The starting design is a 64-residue minibinder whose two helices, joined by an acidic loop, lie against a transposase from Arachidicoccus, or possibly one domain of it.

Target sequence: MYVELLLKEQEQKFQSQFKTLPNDRLVECFNKQVRCLSGNTIRRVYLSALKNEFLNRDFDCSIVLNKYGLRVQQKVRLENNRLVYAN

Starting binder sequence: MREIAEERFRRLADMMMLVFQFYMFLQDDDDDDEDEEALRIIQRILDILDRMLREIKKYLREQQ

Structure prediction before any mutation:
């Protein structure tokens, strides 16, 4: 369906941008989502792309994952190759 | 009719993308709270655009 293809193209665009970032920059993108925005269609696409890139990286992101996707409730930092809650 | 609704969906999605990226830019540029009111206004704009987008998506789904 055209709608799903368009949204998938947008997701791939976001993920390509994330793919170029070092780990610390990628974590910053996650932390910016903690204070902002209620759900909307584009934000869900953005967060899906962010989740996909976290899963492609070599660090443990399990603390921010649940069955629905990313848990965007608290800021994190990368410590000993693992995401941990910050501050 | 379907082609018109698909074009409207694309245009709204592009607009939401620009507004969303602007929201992200304001957060990235300055992490203090001086722009808090502006961010709330932009969030309301995104909510309105998202409702319109979801209505078109529903229409397109029902036309199959």
């Amino acid at each position: 369906m055209y709608v799903e293809l368009l949204l998938k193209e947008q997701e791939q665009k976001f993920q390509s941008q994330f793919k170029t970032l070092p780990n610390d920059r990628l974590v910053e993108c996650f932390n910016k989502q903690v204070r902002c925005l209620s759900g909307n269609t584009i934000r869900r696409v953005y967060l899906s792309a962010l989740k996909n890139e976290f899963l492609n990286r070599d660090f443990d992101c399990s603390i921010v994952l649940n069955k629905y996707g990313l848990r965007v409730q608290q800021k994190v930092r990368l410590e000993n190759n693992r995401l941990v809650y910050a501050n | 009719m379907r082609e018109i609704a698909e074009e409207r969906f694309r245009r709204l999605a592009d607009m939401m993308m620009l507004v969303f990226q602007f929201y992200m830019f304001l957060q990235d540029d300055d992490d203090d709270d001086e722009d808090e009111e502006a961010l709330r206004i932009i969030q309301r704009i995104l909510d309105i655009l998202d409702r319109m987008l979801r209505e078109i998506k529903k229409y397109l789904r029902e036309q199959q």

The binder's first helix sets Phe9, Met16, Met17 and Phe20 against a largely nonpolar surface that includes target Val3, Phe14, Ile42 and Tyr46. Its second helix runs polar side chains along the target stretch from Leu37 to Thr41, and its loop reaches target Lys32. All structures and changes in binding described here are predictions, not measurements. Each new design makes one or two swaps in the best binder so far, called the incumbent.

## Design 1: Asp31Glu and Asp50Asn

Binder Asp31, in the loop, has no lasting contact with the target, while Asp50, on the second helix, touches target Asn40 and hydrogen-bonds to the backbone and side chain of target Thr41. Swapping both is predicted to weaken binding. Glu31 stays free and Asn50 keeps the same partners, but binder Asp47 loses its hydrogen bond to target Ser38. A neutral amide may accept hydrogen bonds less strongly than a carboxylate, though the loop swap could also contribute.

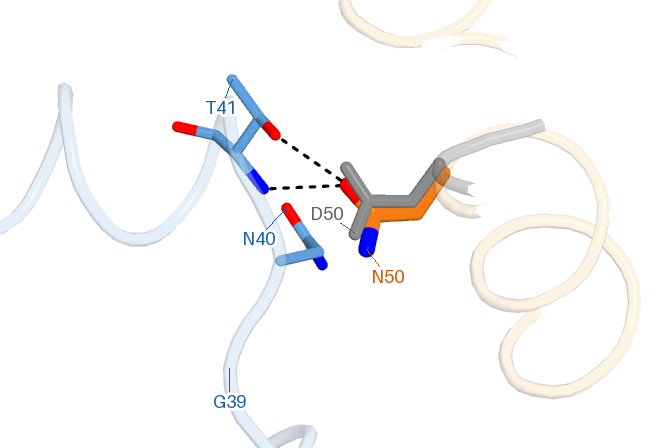
Asp50Asn beside target Gly39, Asn40 and Thr41, with the old side chain gray, the new one orange and target residues blue. Each close-up shows one of several predicted models, with close polar atoms joined by dashes; only those that persist from model to model count as bonds in the text.

## Design 2: Gln43Phe

On the binder's second helix, Gln43 rests against target Leu37 and hydrogen-bonds to target Ser38. Phenylalanine here is predicted to be harmful. The ring touches target Ser38 but cannot hydrogen-bond to it, and binder Asp47 loses its bond to that serine too. This target loop probably prefers a polar partner.

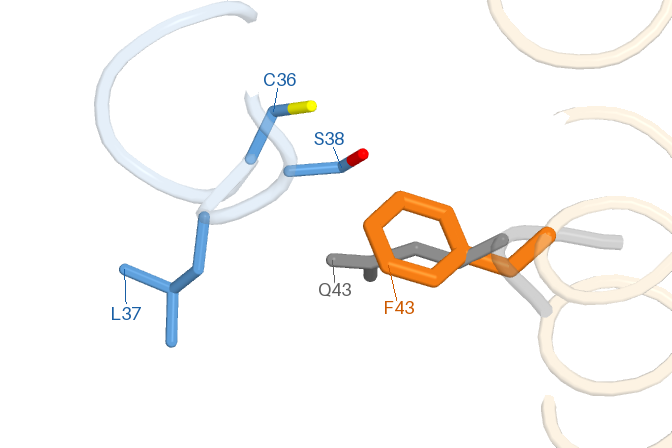
Gln43Phe beside target Cys36, Leu37 and Ser38.

## Design 3: Asp50His

Histidine replaces binder Asp50, the hydrogen-bond partner of target Thr41. The swap is predicted to weaken binding greatly. The binder can no longer be placed reliably, so there are no new contacts to read. A bulkier, mostly neutral ring is presumably a poor substitute for a small carboxylate close to the target backbone.

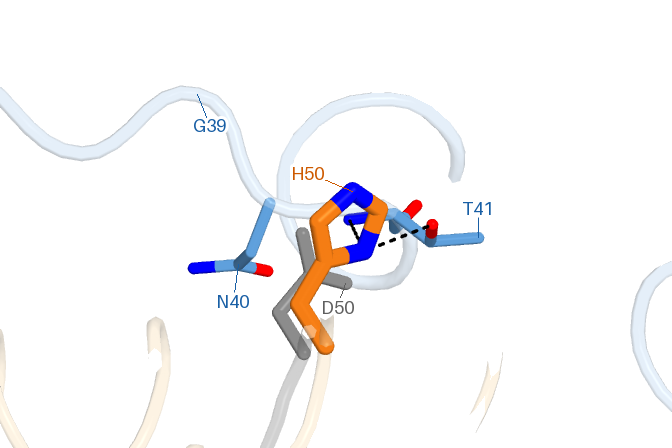
Asp50His beside target Gly39, Asn40 and Thr41.

## Design 4: Asp31Gly and Lys57Trp

Binder Asp31 has no steady partner, and Lys57, late in the second helix, touches target Val3. Together the swaps are predicted to be helpful, and both pass into a new incumbent. Gly31 stays clear of the target, while Trp57 covers target Val3 and Leu7. The broad indole likely buries more of this nonpolar patch, although an effect of the more flexible loop cannot be excluded.

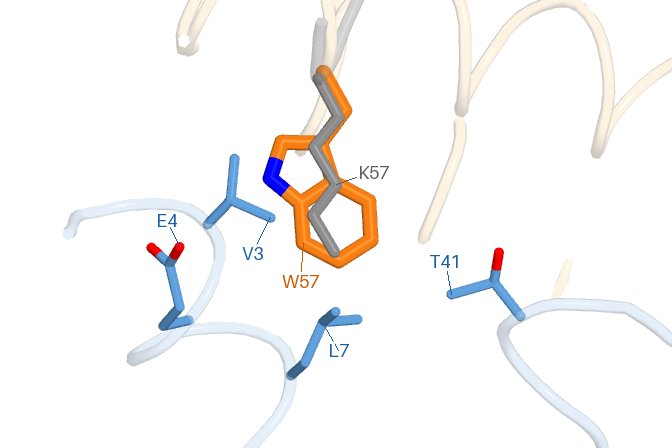
Lys57Trp with target Val3, Glu4, Leu7 and Thr41.

## Design 5: Phe9Arg and Leu46Ile

Binder Phe9, on the first helix, lies against target Val3 and Leu6; Leu46, on the second, only grazes target Asn40. This pair is predicted to be very harmful, and no dependable arrangement of the complex emerges. Placing a charge against nonpolar side chains is the likelier cause, but the swaps are not tested separately.

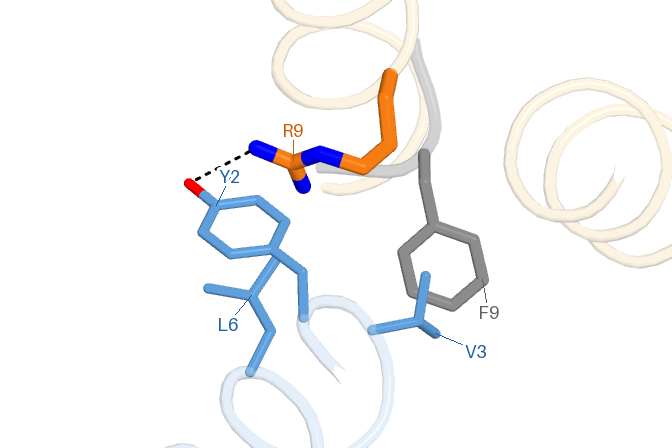
Phe9Arg near target Tyr2, Val3 and Leu6.

## Design 6: Gln43Glu

In the incumbent, binder Gln43 touches target Leu37 and Ser38. Glutamate, similar in shape but negatively charged, is predicted to strengthen binding, and it is kept. Glu43 forms a salt bridge with target Arg35, which also meets binder Leu39. The added attraction seems to outweigh bringing that arginine near the like charge of binder Arg40.

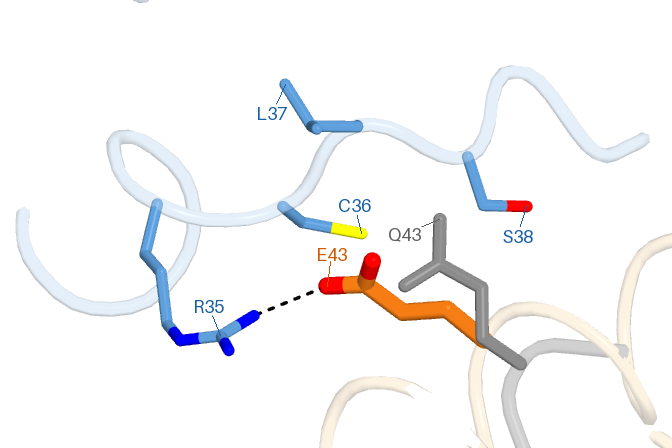
Gln43Glu with target Arg35, Cys36, Leu37 and Ser38.

## Design 7: Arg10Glu and Ala13Val

On the binder's first helix, Arg10 leans on target Leu6, and Ala13 just brushes target Leu6 and Ile42. The two swaps are predicted to be helpful and are carried forward. Glu10 keeps the leucine contact and hydrogen-bonds to target Tyr2, while Val13 settles against target Leu6. Farther away, binder Arg40 bonds to the backbone of target Arg35, and binder Glu43 trades its salt bridge for contact with target Cys36. New hydrogen bonds, a snugger fit or both may explain the gain.

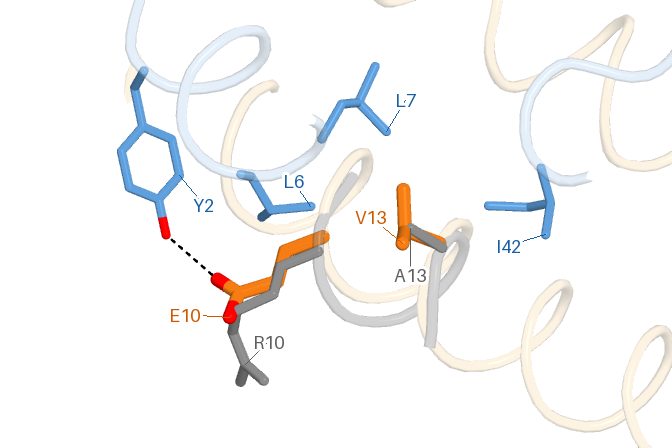
Arg10Glu and Ala13Val with target Tyr2, Leu6, Leu7 and Ile42.

## Design 8: Trp57Tyr and Leu60Met

Binder Trp57 now spans target Val3, Glu4 and Leu7, hydrogen-bonding to the glutamate, and binder Leu60, a turn along, touches target Val3. Replacing them is predicted to weaken binding. Both new residues reach target Val3 and Tyr57 keeps the hydrogen bond, but target Leu7 loses contact with binder positions 57 and 9. The smaller ring probably covers too little of the patch, though methionine may share the blame.

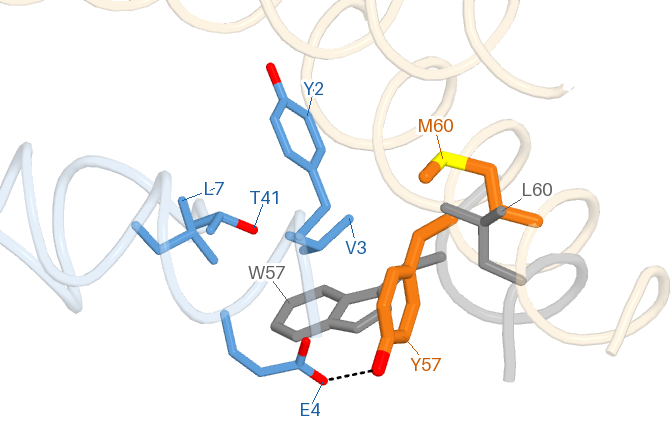
Trp57Tyr and Leu60Met with target Tyr2, Val3, Glu4, Leu7 and Thr41.

## Design 9: Val13Tyr

Binder Val13, which sits against target Leu6, becomes a much larger aromatic residue. The change is predicted to be harmful. Tyr13 reaches target Leu6, Leu7, Gln10 and Ile42 and hydrogen-bonds to the glutamine, yet binder Phe9 loses target Leu7 and binder Glu10 loses target Leu6. The ring may crowd its neighbours: a residue can gain contacts at the expense of the interface around it.

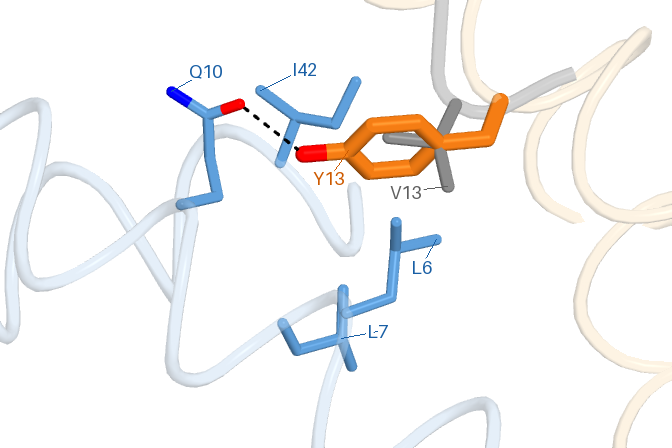
Val13Tyr among target Leu6, Leu7, Gln10 and Ile42.

## Design 10: Met16Leu and Trp57Asn

Binder Met16, midway along the first helix, touches target Asn40 and Ile42, while binder Trp57 covers target Val3, Glu4 and Leu7. Binding is predicted to weaken sharply with these swaps. Leu16 retains only target Ile42 and Asn57 only target Val3, which binder Leu60 no longer reaches. Both replacements have less reach, so lost surface coverage is a plausible cause.

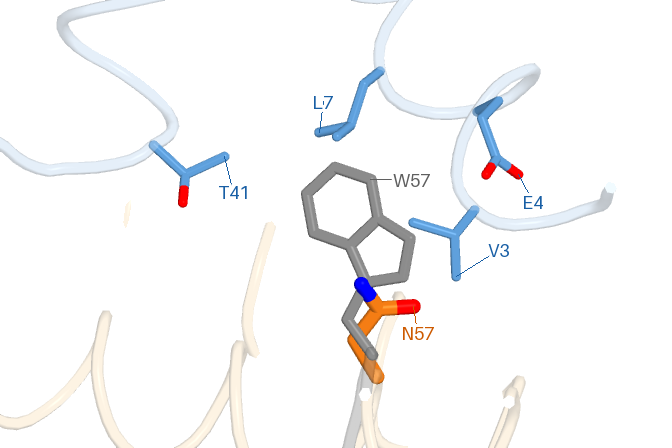
Trp57Asn with target Val3, Glu4, Leu7 and Thr41.

## Design 11: Glu43Ile and Asp50Val

Binder Glu43 lies along target Cys36 to Ser38 and hydrogen-bonds to the backbone of target Leu37, much as binder Asp50 does at target Thr41. Exchanging both for branched nonpolar residues is predicted to be severely harmful. The modelled binder finds no convincing position, probably because neither side chain can satisfy the target's backbone donors.

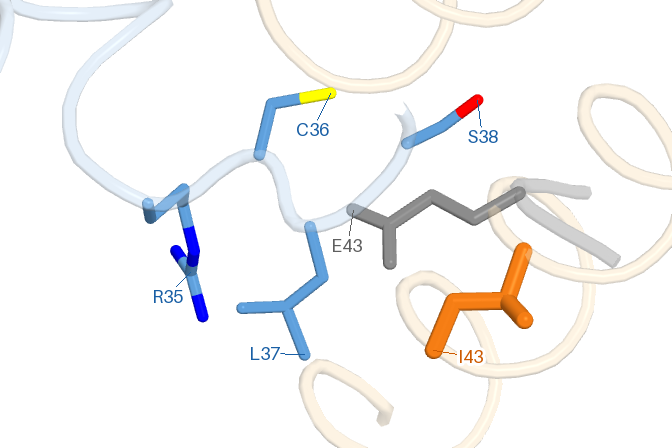
Glu43Ile, laid onto the earlier design's pose, with target Arg35, Cys36, Leu37 and Ser38.

## Design 12: Val13Ile and Phe20Ile

Binder Val13 touches target Leu6, and Phe20, two turns along, nestles among target Phe14, Ile42, Arg43 and Tyr46. Isoleucine at both sites is predicted to weaken binding substantially. Ile13 shifts to target Gln10 and Ile42, both of which binder Met17 loses, and Ile20 holds only target Ile42. An underfilled pocket at position 20 seems likely, perhaps compounded by crowding at 13.

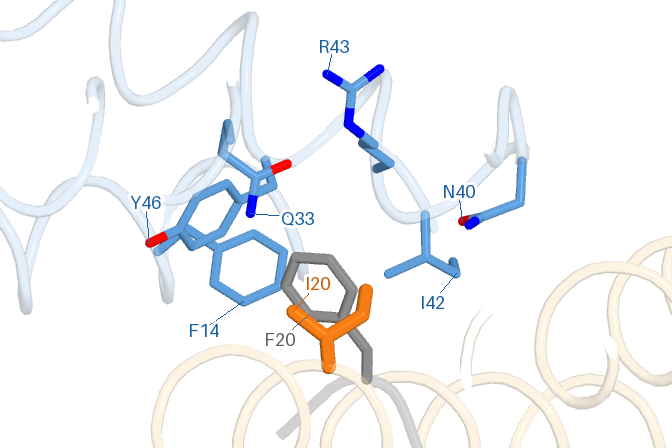
Phe20Ile among target Phe14, Gln33, Asn40, Ile42, Arg43 and Tyr46.

## Design 13: Asp47Ala and Gln64Glu

Binder Asp47, on the second helix, hydrogen-bonds to target Ser38, whereas the terminal Gln64 scarcely reaches target Met1. The combination is predicted to be harmful. Neither replacement holds a contact, and binder Arg40 lets go of the target loop. Losing the serine bond probably matters most, and new bonds from binder Tyr23 and Glu43 to target Arg35 apparently do not compensate.

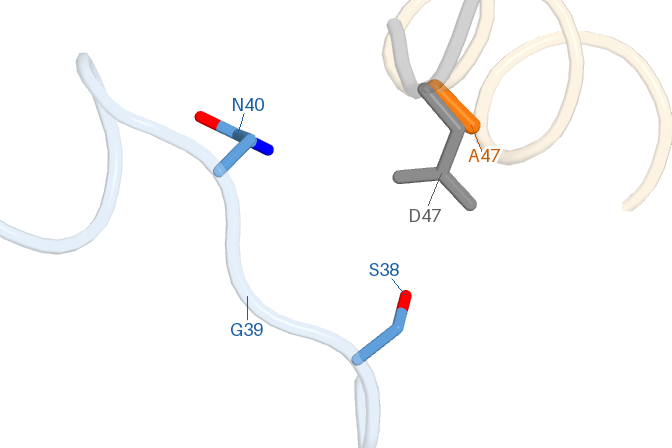
Asp47Ala beside target Ser38, Gly39 and Asn40.

## Design 14: Glu10Leu and Asp50Tyr

Binder Glu10 hydrogen-bonds to target Tyr2 and touches target Leu6; binder Asp50 engages target Asn40 and Thr41. These swaps are predicted to weaken binding drastically, leaving the binder's placement uncertain. Both remove hydrogen-bonding carboxylates, but the earlier histidine result points suspicion at the ring in position 50.

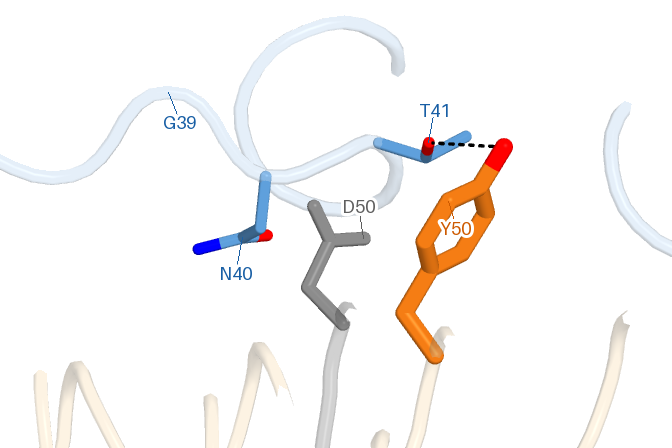
Asp50Tyr beside target Gly39, Asn40 and Thr41.

## Design 15: Phe9Tyr and Asp28His

Binder Phe9 contacts target Val3 and Leu7, and Asp28, in the binder's loop, forms a salt bridge with target Lys32. The pair is predicted to be harmless but no improvement, so the incumbent stands. Tyr9 keeps target Val3, His28 has no stable partner, and binder Trp57 exchanges target Leu7 for target Met1. Unless the effects cancel, position 9 seems to tolerate another aromatic ring, and the salt bridge seems dispensable.

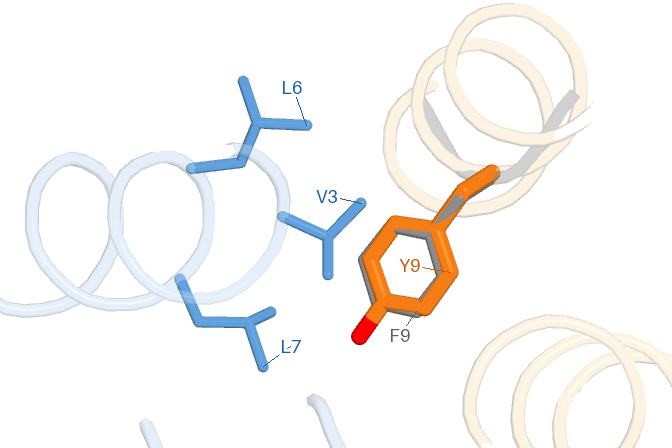
Phe9Tyr near target Val3, Leu6 and Leu7.

## Design 16: Glu43Arg

This swap reverses the charge of binder Glu43, which follows target Cys36 to Ser38 and bonds to the backbone there. It is predicted to be highly harmful. Arg43 in the binder touches only target Ser38, and the salt bridge between binder Glu36 and target Arg35 disappears. The new side chain cannot accept the backbone hydrogen bond and probably repels target Arg35.

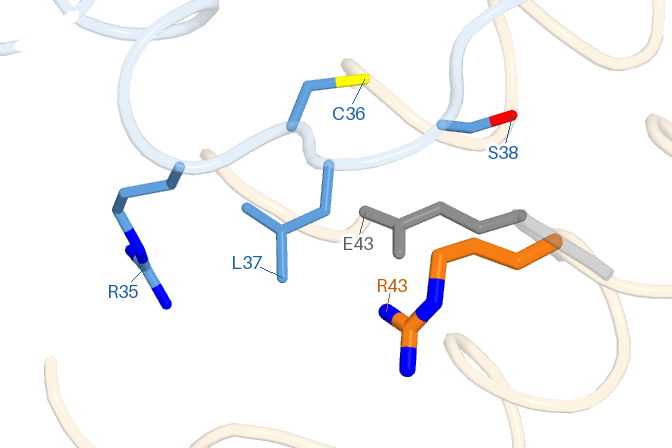
Glu43Arg with target Arg35, Cys36, Leu37 and Ser38.

## Design 17: Asp50Tyr

Tyrosine again replaces binder Asp50 at target Asn40 and Thr41, now as the only swap. Binding is predicted to weaken greatly, and again no trustworthy complex results. This swap is therefore enough to account for the outcome of design 14, likely through excess bulk and lost hydrogen bonds. The effect of Glu10Leu remains unknown.

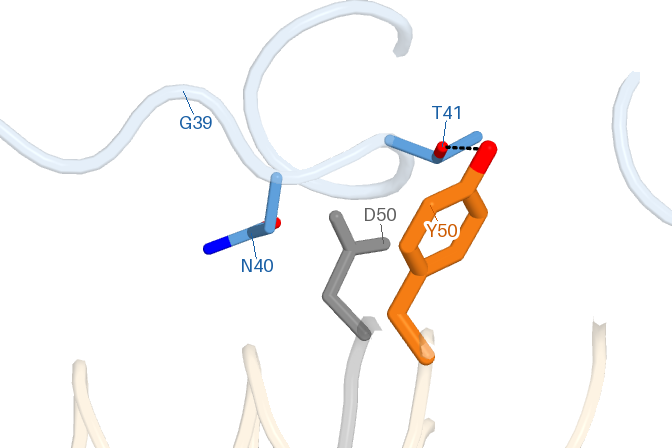
Asp50Tyr with target Gly39, Asn40 and Thr41.

## Design 18: Gln27Glu and Glu36Arg

Binder Gln27, in the loop, touches target Lys32 and Arg35 and hydrogen-bonds to the lysine's backbone. Binder Glu36, early in the second helix, forms a salt bridge with target Arg35. Swapping both is predicted to strengthen binding, and this design becomes the incumbent. Glu27 takes over the salt bridge, and the backbone of binder Met24 bonds to target Lys32. Arg36 lies against target Arg35 despite their like charges. The acid may be better placed at position 27, but the contacts do not fully explain the gain.

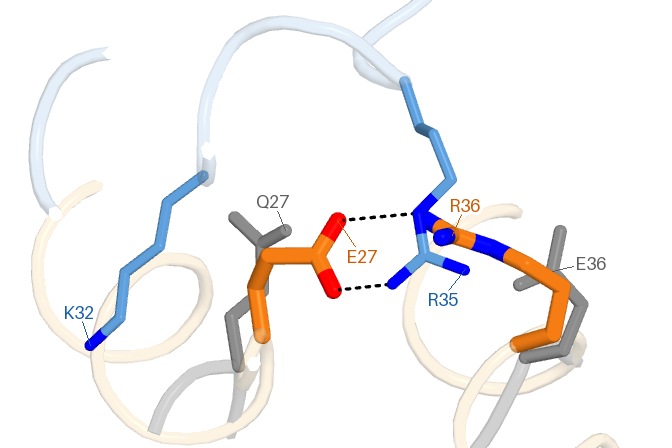
Gln27Glu and Glu36Arg with target Lys32 and Arg35.

## Design 19: Asp47Pro

Binder Asp47 touches and hydrogen-bonds to target Ser38 from the middle of the second helix. Proline here is predicted to be very harmful. It makes no lasting contact, and binder Met24 loses its hold on target Lys32. Alanine also gave up the serine bond, in a design that suffered less, so proline probably adds a cost by distorting the helix.

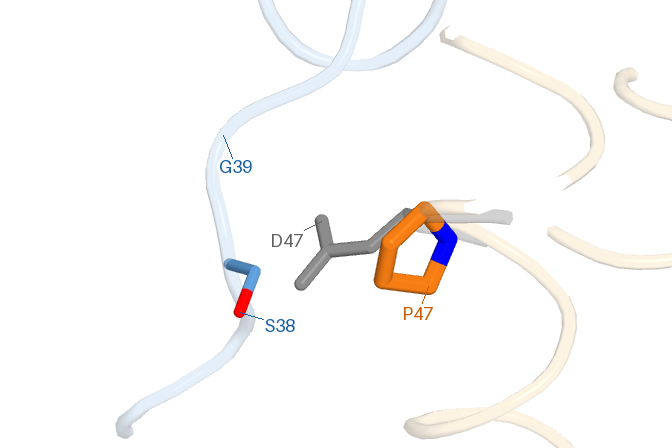
Asp47Pro beside target Ser38 and Gly39.

## What the target wants

The best binder overall is design 18, which carries Arg10Glu, Ala13Val, Gln27Glu, Asp31Gly, Glu36Arg, Gln43Glu and Lys57Trp. Its interface is modelled with confidence, and it is predicted to bind far better than the starting design.

Final binder sequence: MREIAEERFERLVDMMMLVFQFYMFLEDDDGDDEDREALRIIERILDILDRMLREIWKYLREQQ

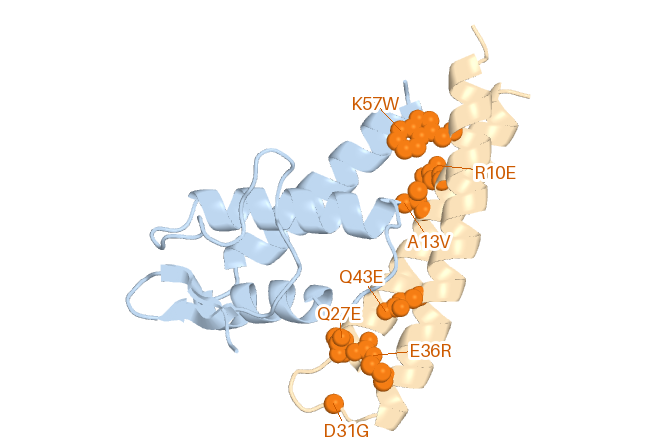
The final complex, with the target pale blue, the binder pale orange and side chains that differ from the start as orange spheres.

On the target's nonpolar surface, the predictions favor side chains sized to their sites. These are binder Phe20 against target Ile42 and Tyr46, tryptophan at 57 and an aromatic ring at 9 over target Val3 and Leu7, and a compact valine at 13 beside target Leu6. Binder Met16 and Glu10 complete this face. Most of these preferences rest on paired swaps and are correspondingly tentative.

Along the target stretch from Arg35 to Thr41, the predictions favor acidic hydrogen-bond acceptors: binder Asp50 at target Thr41, Glu43 at the backbone of target Leu37, Asp47 at target Ser38, and an acid such as Glu27 near target Arg35. In the binder, they argue against bulky residues at 50, nonpolar or positive ones at 43, arginine at 9, a large ring at 13, smaller side chains at 20 or 57, and proline in the middle of the second helix.